Biochemist: The binder is an antibody Fv covering a helix and the neighbouring strands of an acylphosphatase from a Dependentiae bacterium.

The target: MKKCLKIMFSGDIPENFLKKSVQKYAQDLEIEGTAQHISSDQGVKIIACGLIETVEELLDVIHKEAAKIGIEDIQIEPFIKEKDYRGVFRIIE

The starting binder: VH: QVQLQESGPGLVAPSQSLSITCTVSGFSLNDYGMNWVRQPPGKGLEWLGMIFRLGYTEYNSALKSRLSISKDNSKSQVFLKMNSLHTDDTARYYCAREENFVLDYWGQGTTVTVSS VL: DIVLTQSPASLSASVGETVTITCRASGNIGGWIAWYQQKQGKSPQLLVYYADNLEDGVPSRFSGSGSGTQYSLKINSLQPDDFGSYYCQHSLLPKTFGGGTKLEIK

Numbering is sequential along each chain; H: and L: mark the antibody's heavy and light chains, and target residues have no prefix. What is that surface like?

Structural biologist: The helix carries acidic E53, E56, E57 and D60 alongside I52, L59 and H63, and mainly faces the heavy chain. The light chain covers strand residues K3, L5, I76 and P78. All structures and outcomes here are computed, not measured. Each step is compared with the parent, the best design so far.

Biochemist: Are H:F52D and H:Y56I worth making?

Structural biologist: Probably not; binding is predicted to fall sharply. In the parent's CDR-H2, H:F52 rests against L59 and H63, while H:Y56 contacts H63 and hydrogen-bonds to the E72 backbone. The variant has no reliable pose. Removing both rings may cost too much packing.

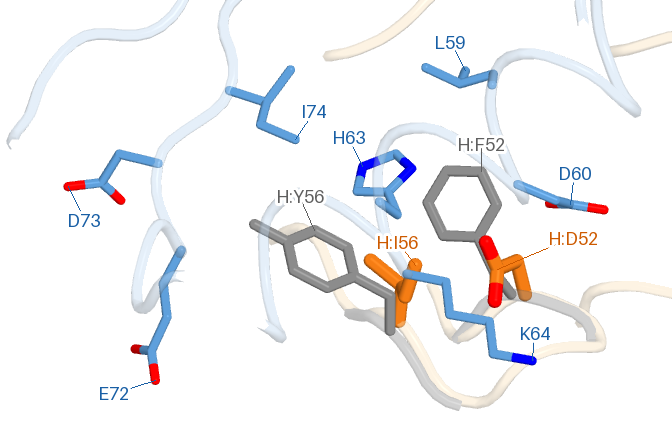
H:F52D and H:Y56I overlaid on the parent's pose near L59, H63 and E72, with old side chains gray, new ones orange and target residues blue. Dashes in these pictures mark polar contacts in a single prediction; a bond that most other predictions lack is treated as absent in the text.

Biochemist: Do H:Y56W, H:F101I and L:N28F push affinity up or down?

Structural biologist: Far down, by prediction. H:F101 in CDR-H3 lies against I52, E56 and L59, and L:N28 against I80. Isoleucine may underfill the first site, and tryptophan lacks the H:Y56 hydroxyl, but without a dependable pose, the cause stays open.

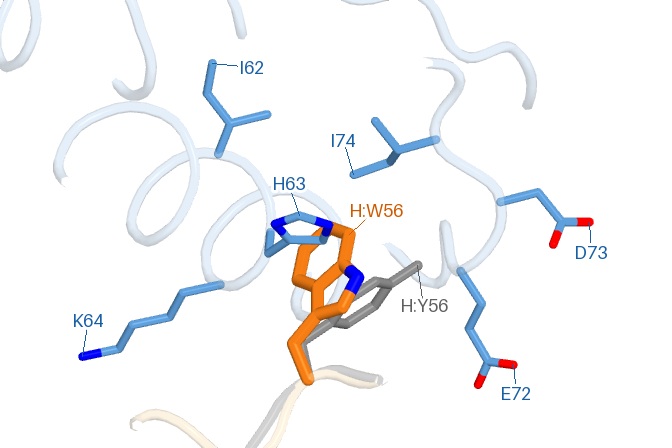
H:Y56W overlaid on the parent's pose near H63 and E72.

Biochemist: Say we engineer in H:E98Q and H:E99Q. Gain, loss or no real change?

Structural biologist: A predicted gain. In CDR-H3, H:E98 sits close to the like-charged E56; glutamine keeps the shape, drops the charge and hydrogen-bonds to it. H:Q99 only grazes E56, where glutamate had no lasting contact. Relieved repulsion is the likely explanation, and both changes enter the parent.

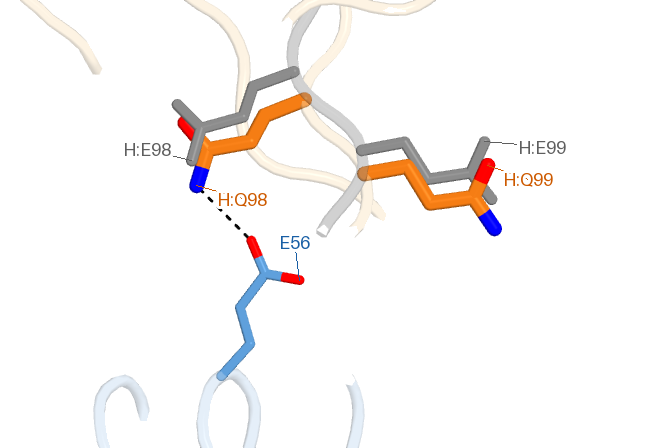
H:E98Q and H:E99Q beside E56.

Biochemist: Would H:F52T with L:N28S be an upgrade?

Structural biologist: No, a large predicted downgrade. H:F52 spans L59, D60 and H63, whereas threonine reaches only D60, and the pose shifts. Residue L:28 makes only faint contact either way, so I suspect the shortened heavy-chain side chain.

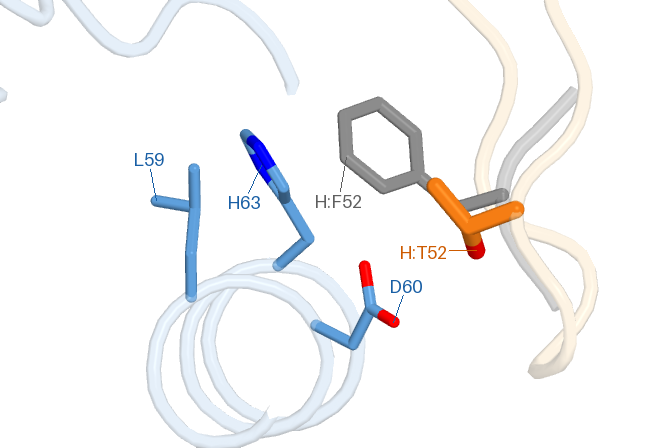
H:F52T beside L59, D60 and H63.

Biochemist: Would swapping the parent for H:Q98Y plus L:Y50E improve our hit?

Structural biologist: No, a predicted setback. Tyrosine gives up the hydrogen bond to E56, and the H:F101 backbone loses its bond there too. L:E50 in CDR-L2 keeps contact with K3 and adds I52, and CDR-L1 gains backbone bonds to K3, apparently without compensating.

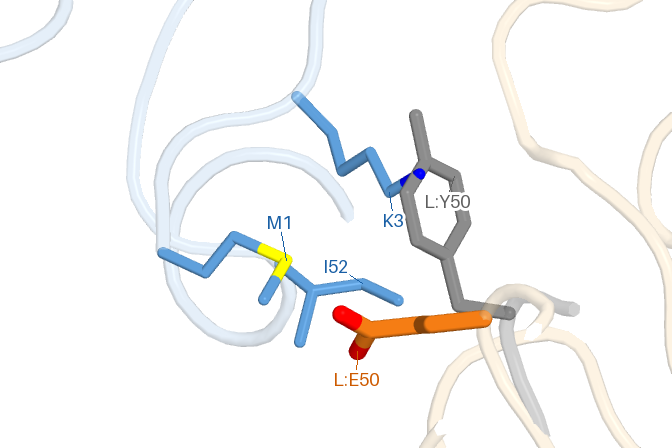
L:Y50E beside M1, K3 and I52.

Biochemist: How about H:N100Y and L:L92Y? Worth it?

Structural biologist: Probably not; a steep drop is expected. H:N100 touches I52 and bonds to E56 through its backbone, while L:L92 in CDR-L3 nestles against L5, E77 and P78. No convincing complex emerges, perhaps because the rings crowd these sites.

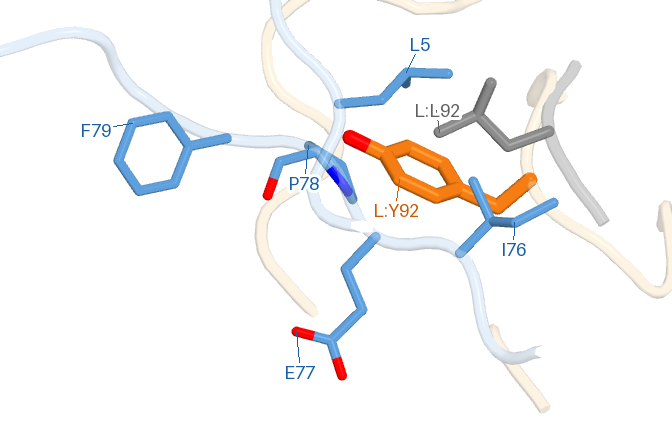
L:L92Y overlaid on the parent's pose near L5, E77 and P78.

Biochemist: Which way do H:F52E and H:L54S move affinity?

Structural biologist: Up, the prediction says. Glutamate loses the ring's contact with L59 but hydrogen-bonds to H63, despite lying near acidic D60. Where leucine only leaned on D60 and K64, serine bonds to D60 through side chain and backbone. H:Y56 loses its E72 bond, yet polar partners seem to suit this end of the helix. The pair is carried forward.

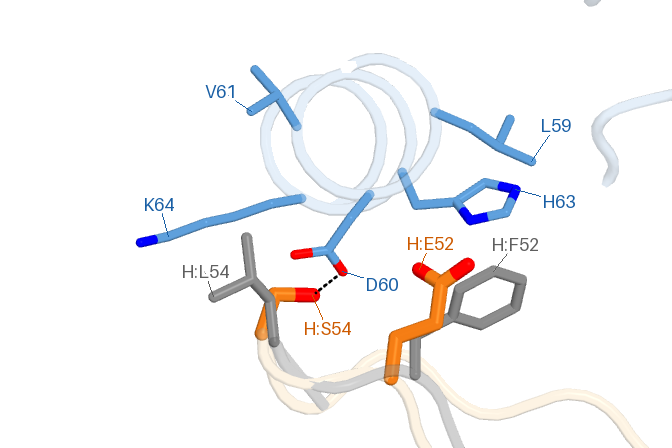
H:F52E and H:L54S beside D60, H63 and K64.

Biochemist: Say we add H:S54Q, L:Y49H and L:L92V. Gain or loss?

Structural biologist: A predicted loss. Glutamine forfeits serine's bonds to D60, perhaps being too long, and histidine only brushes I52, where the framework tyrosine sat firmly. Valine retains L5 and P78 and adds I76, so I suspect the other changes more.

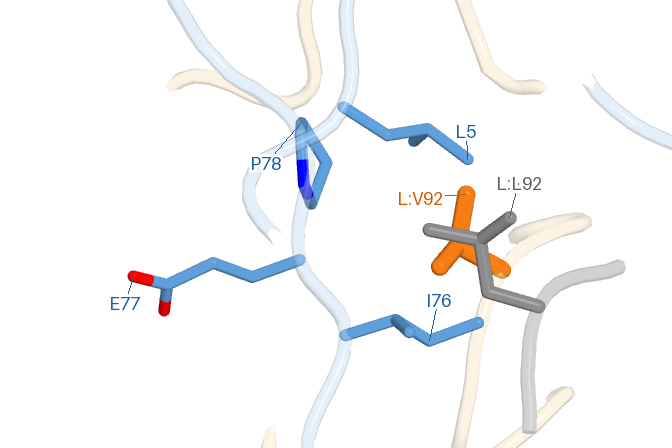
L:L92V beside L5, I76 and P78.

Biochemist: Suppose someone swaps in H:R53Y, H:F101L and L:L92W. An upgrade?

Structural biologist: No, a severe downgrade in predicted binding. In the parent, H:R53 touches D60, H:F101 fills the space among L5, I52, V55, E56 and L59, and L:L92 meets L5 and P78. The variant's placement is uncertain; shrinking one hydrophobic side chain and enlarging another may spoil the fit.

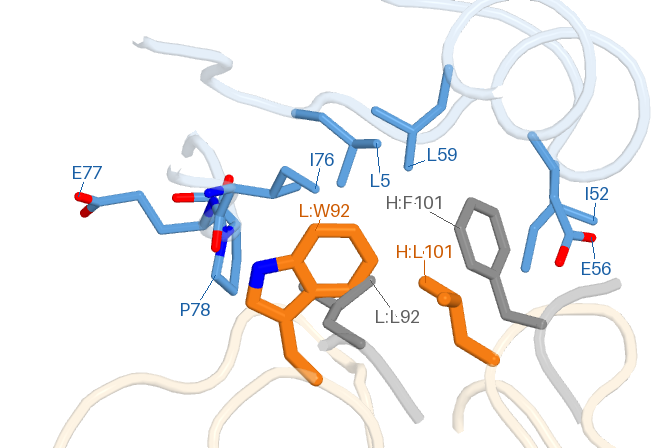
L:L92W and H:F101L overlaid on the parent's pose near L5, I52, L59 and P78.

Biochemist: Would a variant with H:E52M, H:R53N and L:W32V improve on the parent?

Structural biologist: No, a major setback is predicted. Methionine cannot match glutamate's bond to H63, asparagine removes a positive charge beside D60, and valine is much smaller than the tryptophan covering K3, L5 and P78. Any could matter, since no trustworthy pose results.

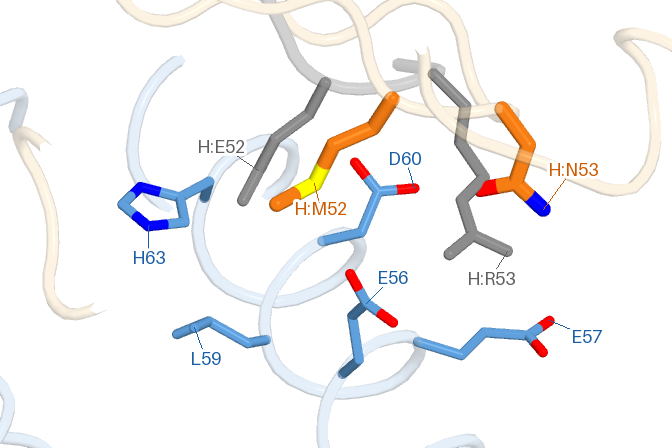
H:E52M and H:R53N overlaid on the parent's pose near D60 and H63.

Biochemist: Are L:G31D and L:L93E worth a try?

Structural biologist: Probably not; binding is predicted to fall. Residue L:31 in CDR-L1 makes no lasting contact before or after. L:E93 keeps leucine's contact with I76 and adds a hydrogen bond to H63. The contacts don't explain the decline, though extra negative charge may be unwelcome near this acidic helix.

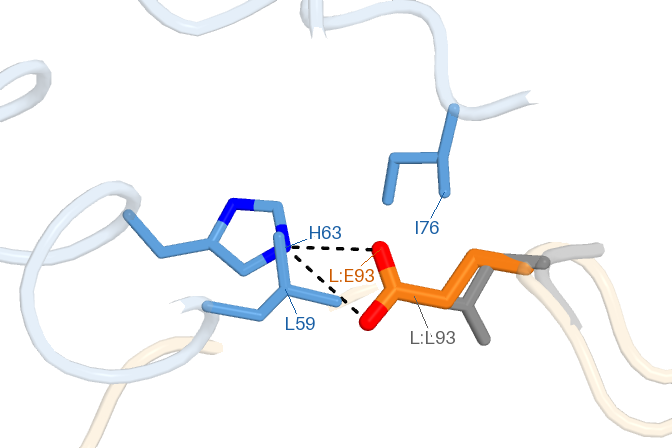
L:L93E beside L59, H63 and I76.

Biochemist: Your opinion on H:G33M, H:M34V and L:G30L: up or down?

Structural biologist: Predicted affinity goes up. Two glycines with little or no contact gain side chains: H:M33 in CDR-H1 lies against E56 and D60, and L:L30 covers P78, F79 and I80. H:R53 also forms a salt bridge with E57, while residue H:34 stays off the target. Added packing plausibly helps, and all three join the parent.

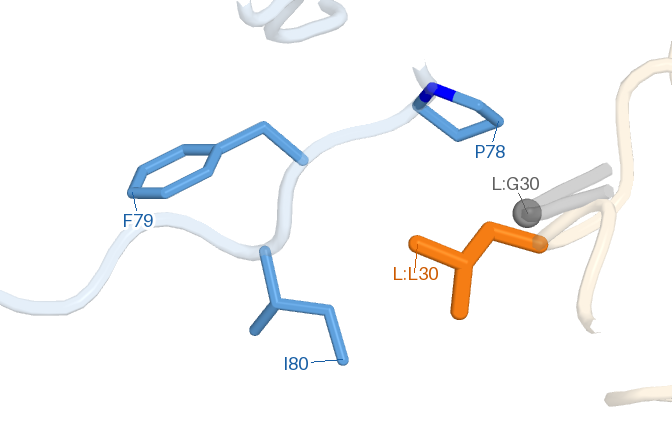
L:G30L beside P78, F79 and I80.

Biochemist: Say we introduce H:N100S with L:L93E. Gain, loss or neither?

Structural biologist: A large predicted loss. H:N100 now contacts I52 and E53, and L:L93 contacts I76. Shortening one and charging the other may weaken both sides of the interface, but the variant has no credible pose to inspect.

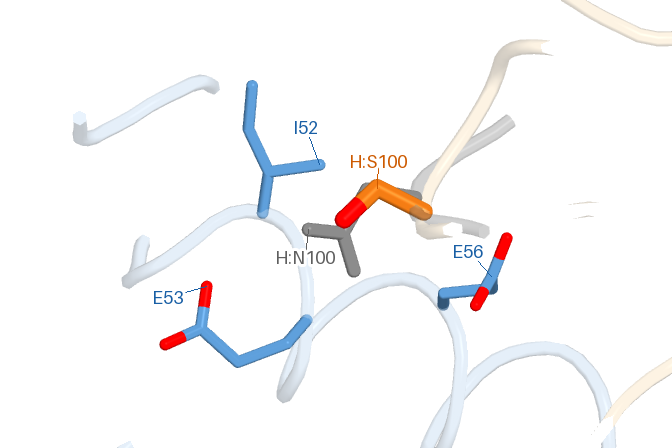
H:N100S overlaid on the parent's pose near I52, E53 and E56.

Biochemist: Would H:R53K and H:F101D be an upgrade?

Structural biologist: No, a steep downgrade is expected. Lysine keeps the charge that pairs with E57, but aspartate replaces a ring lying on I52 and L59 with a carboxylate near E56. That looks the likelier problem, though the complex cannot be placed reliably.

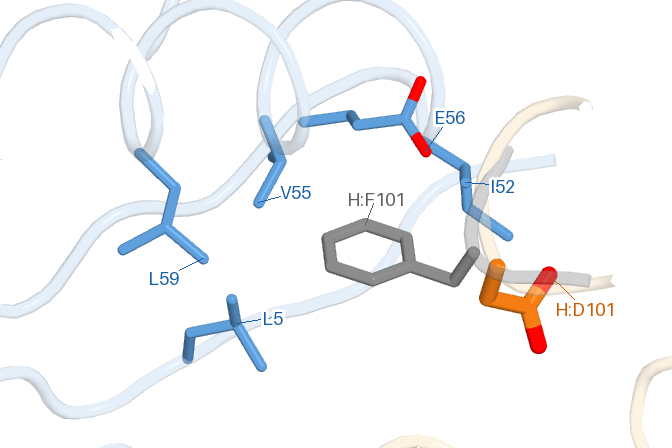
H:F101D overlaid on the parent's pose near I52, E56 and L59.

Biochemist: Would H:N30T, H:N100S and L:G31D improve our hit?

Structural biologist: No, a predicted setback. Serine keeps I52 and the backbone bond to E56 but loses E53, and the salt bridge from H:R53 to E57 disappears. Residue H:30 stays clear of the target, and L:D31 merely skims K3. The looser hold on the helix may be responsible.

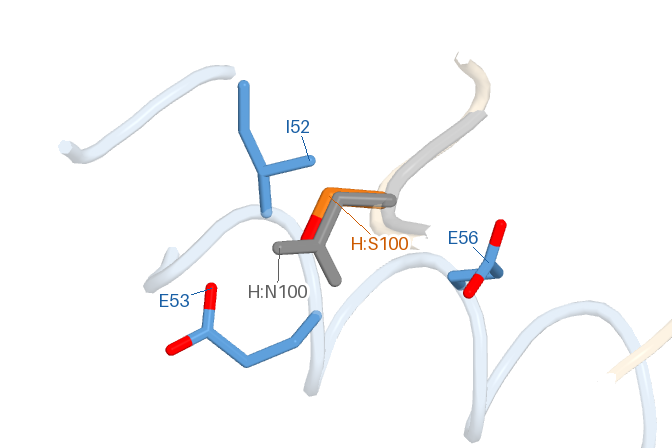
H:N100S beside I52, E53 and E56.

Biochemist: Which design comes out best overall?

Structural biologist: The one carrying H:G33M, H:M34V, H:F52E, H:L54S, H:E98Q, H:E99Q and L:G30L. It is predicted to bind far better than the start, with a confidently modelled interface.

Its sequence: VH: QVQLQESGPGLVAPSQSLSITCTVSGFSLNDYMVNWVRQPPGKGLEWLGMIERSGYTEYNSALKSRLSISKDNSKSQVFLKMNSLHTDDTARYYCARQQNFVLDYWGQGTTVTVSS VL: DIVLTQSPASLSASVGETVTITCRASGNILGWIAWYQQKQGKSPQLLVYYADNLEDGVPSRFSGSGSGTQYSLKINSLQPDDFGSYYCQHSLLPKTFGGGTKLEIK

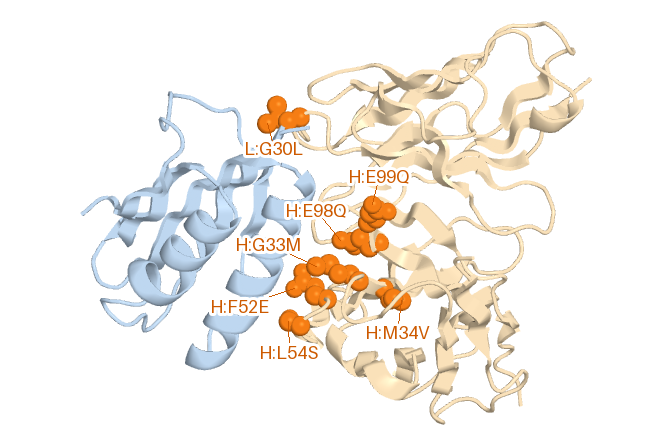
The whole final complex, with the target pale blue, the binder pale orange and side chains that differ from the start as orange spheres.

Biochemist: So what does this target want from a binder?

Structural biologist: Along the helix, the predictions favor well-placed polar partners: neutral glutamine at H:98 for E56, arginine at H:53 for E57, small serine at H:54 for D60 and glutamate at H:52 for H63, which also contacts H:Y56. They favor packing from H:M33, H:N100 and the H:F101 ring, with hydrophobic L:L30, L:W32, L:L92 and L:L93 over the strands and adjoining loop.

They argue against acids near E56, smaller side chains at H:100 or H:101, large rings at L:92, and added acids in the light-chain loops. Because the changes always come in groups, each single-residue preference remains an inference.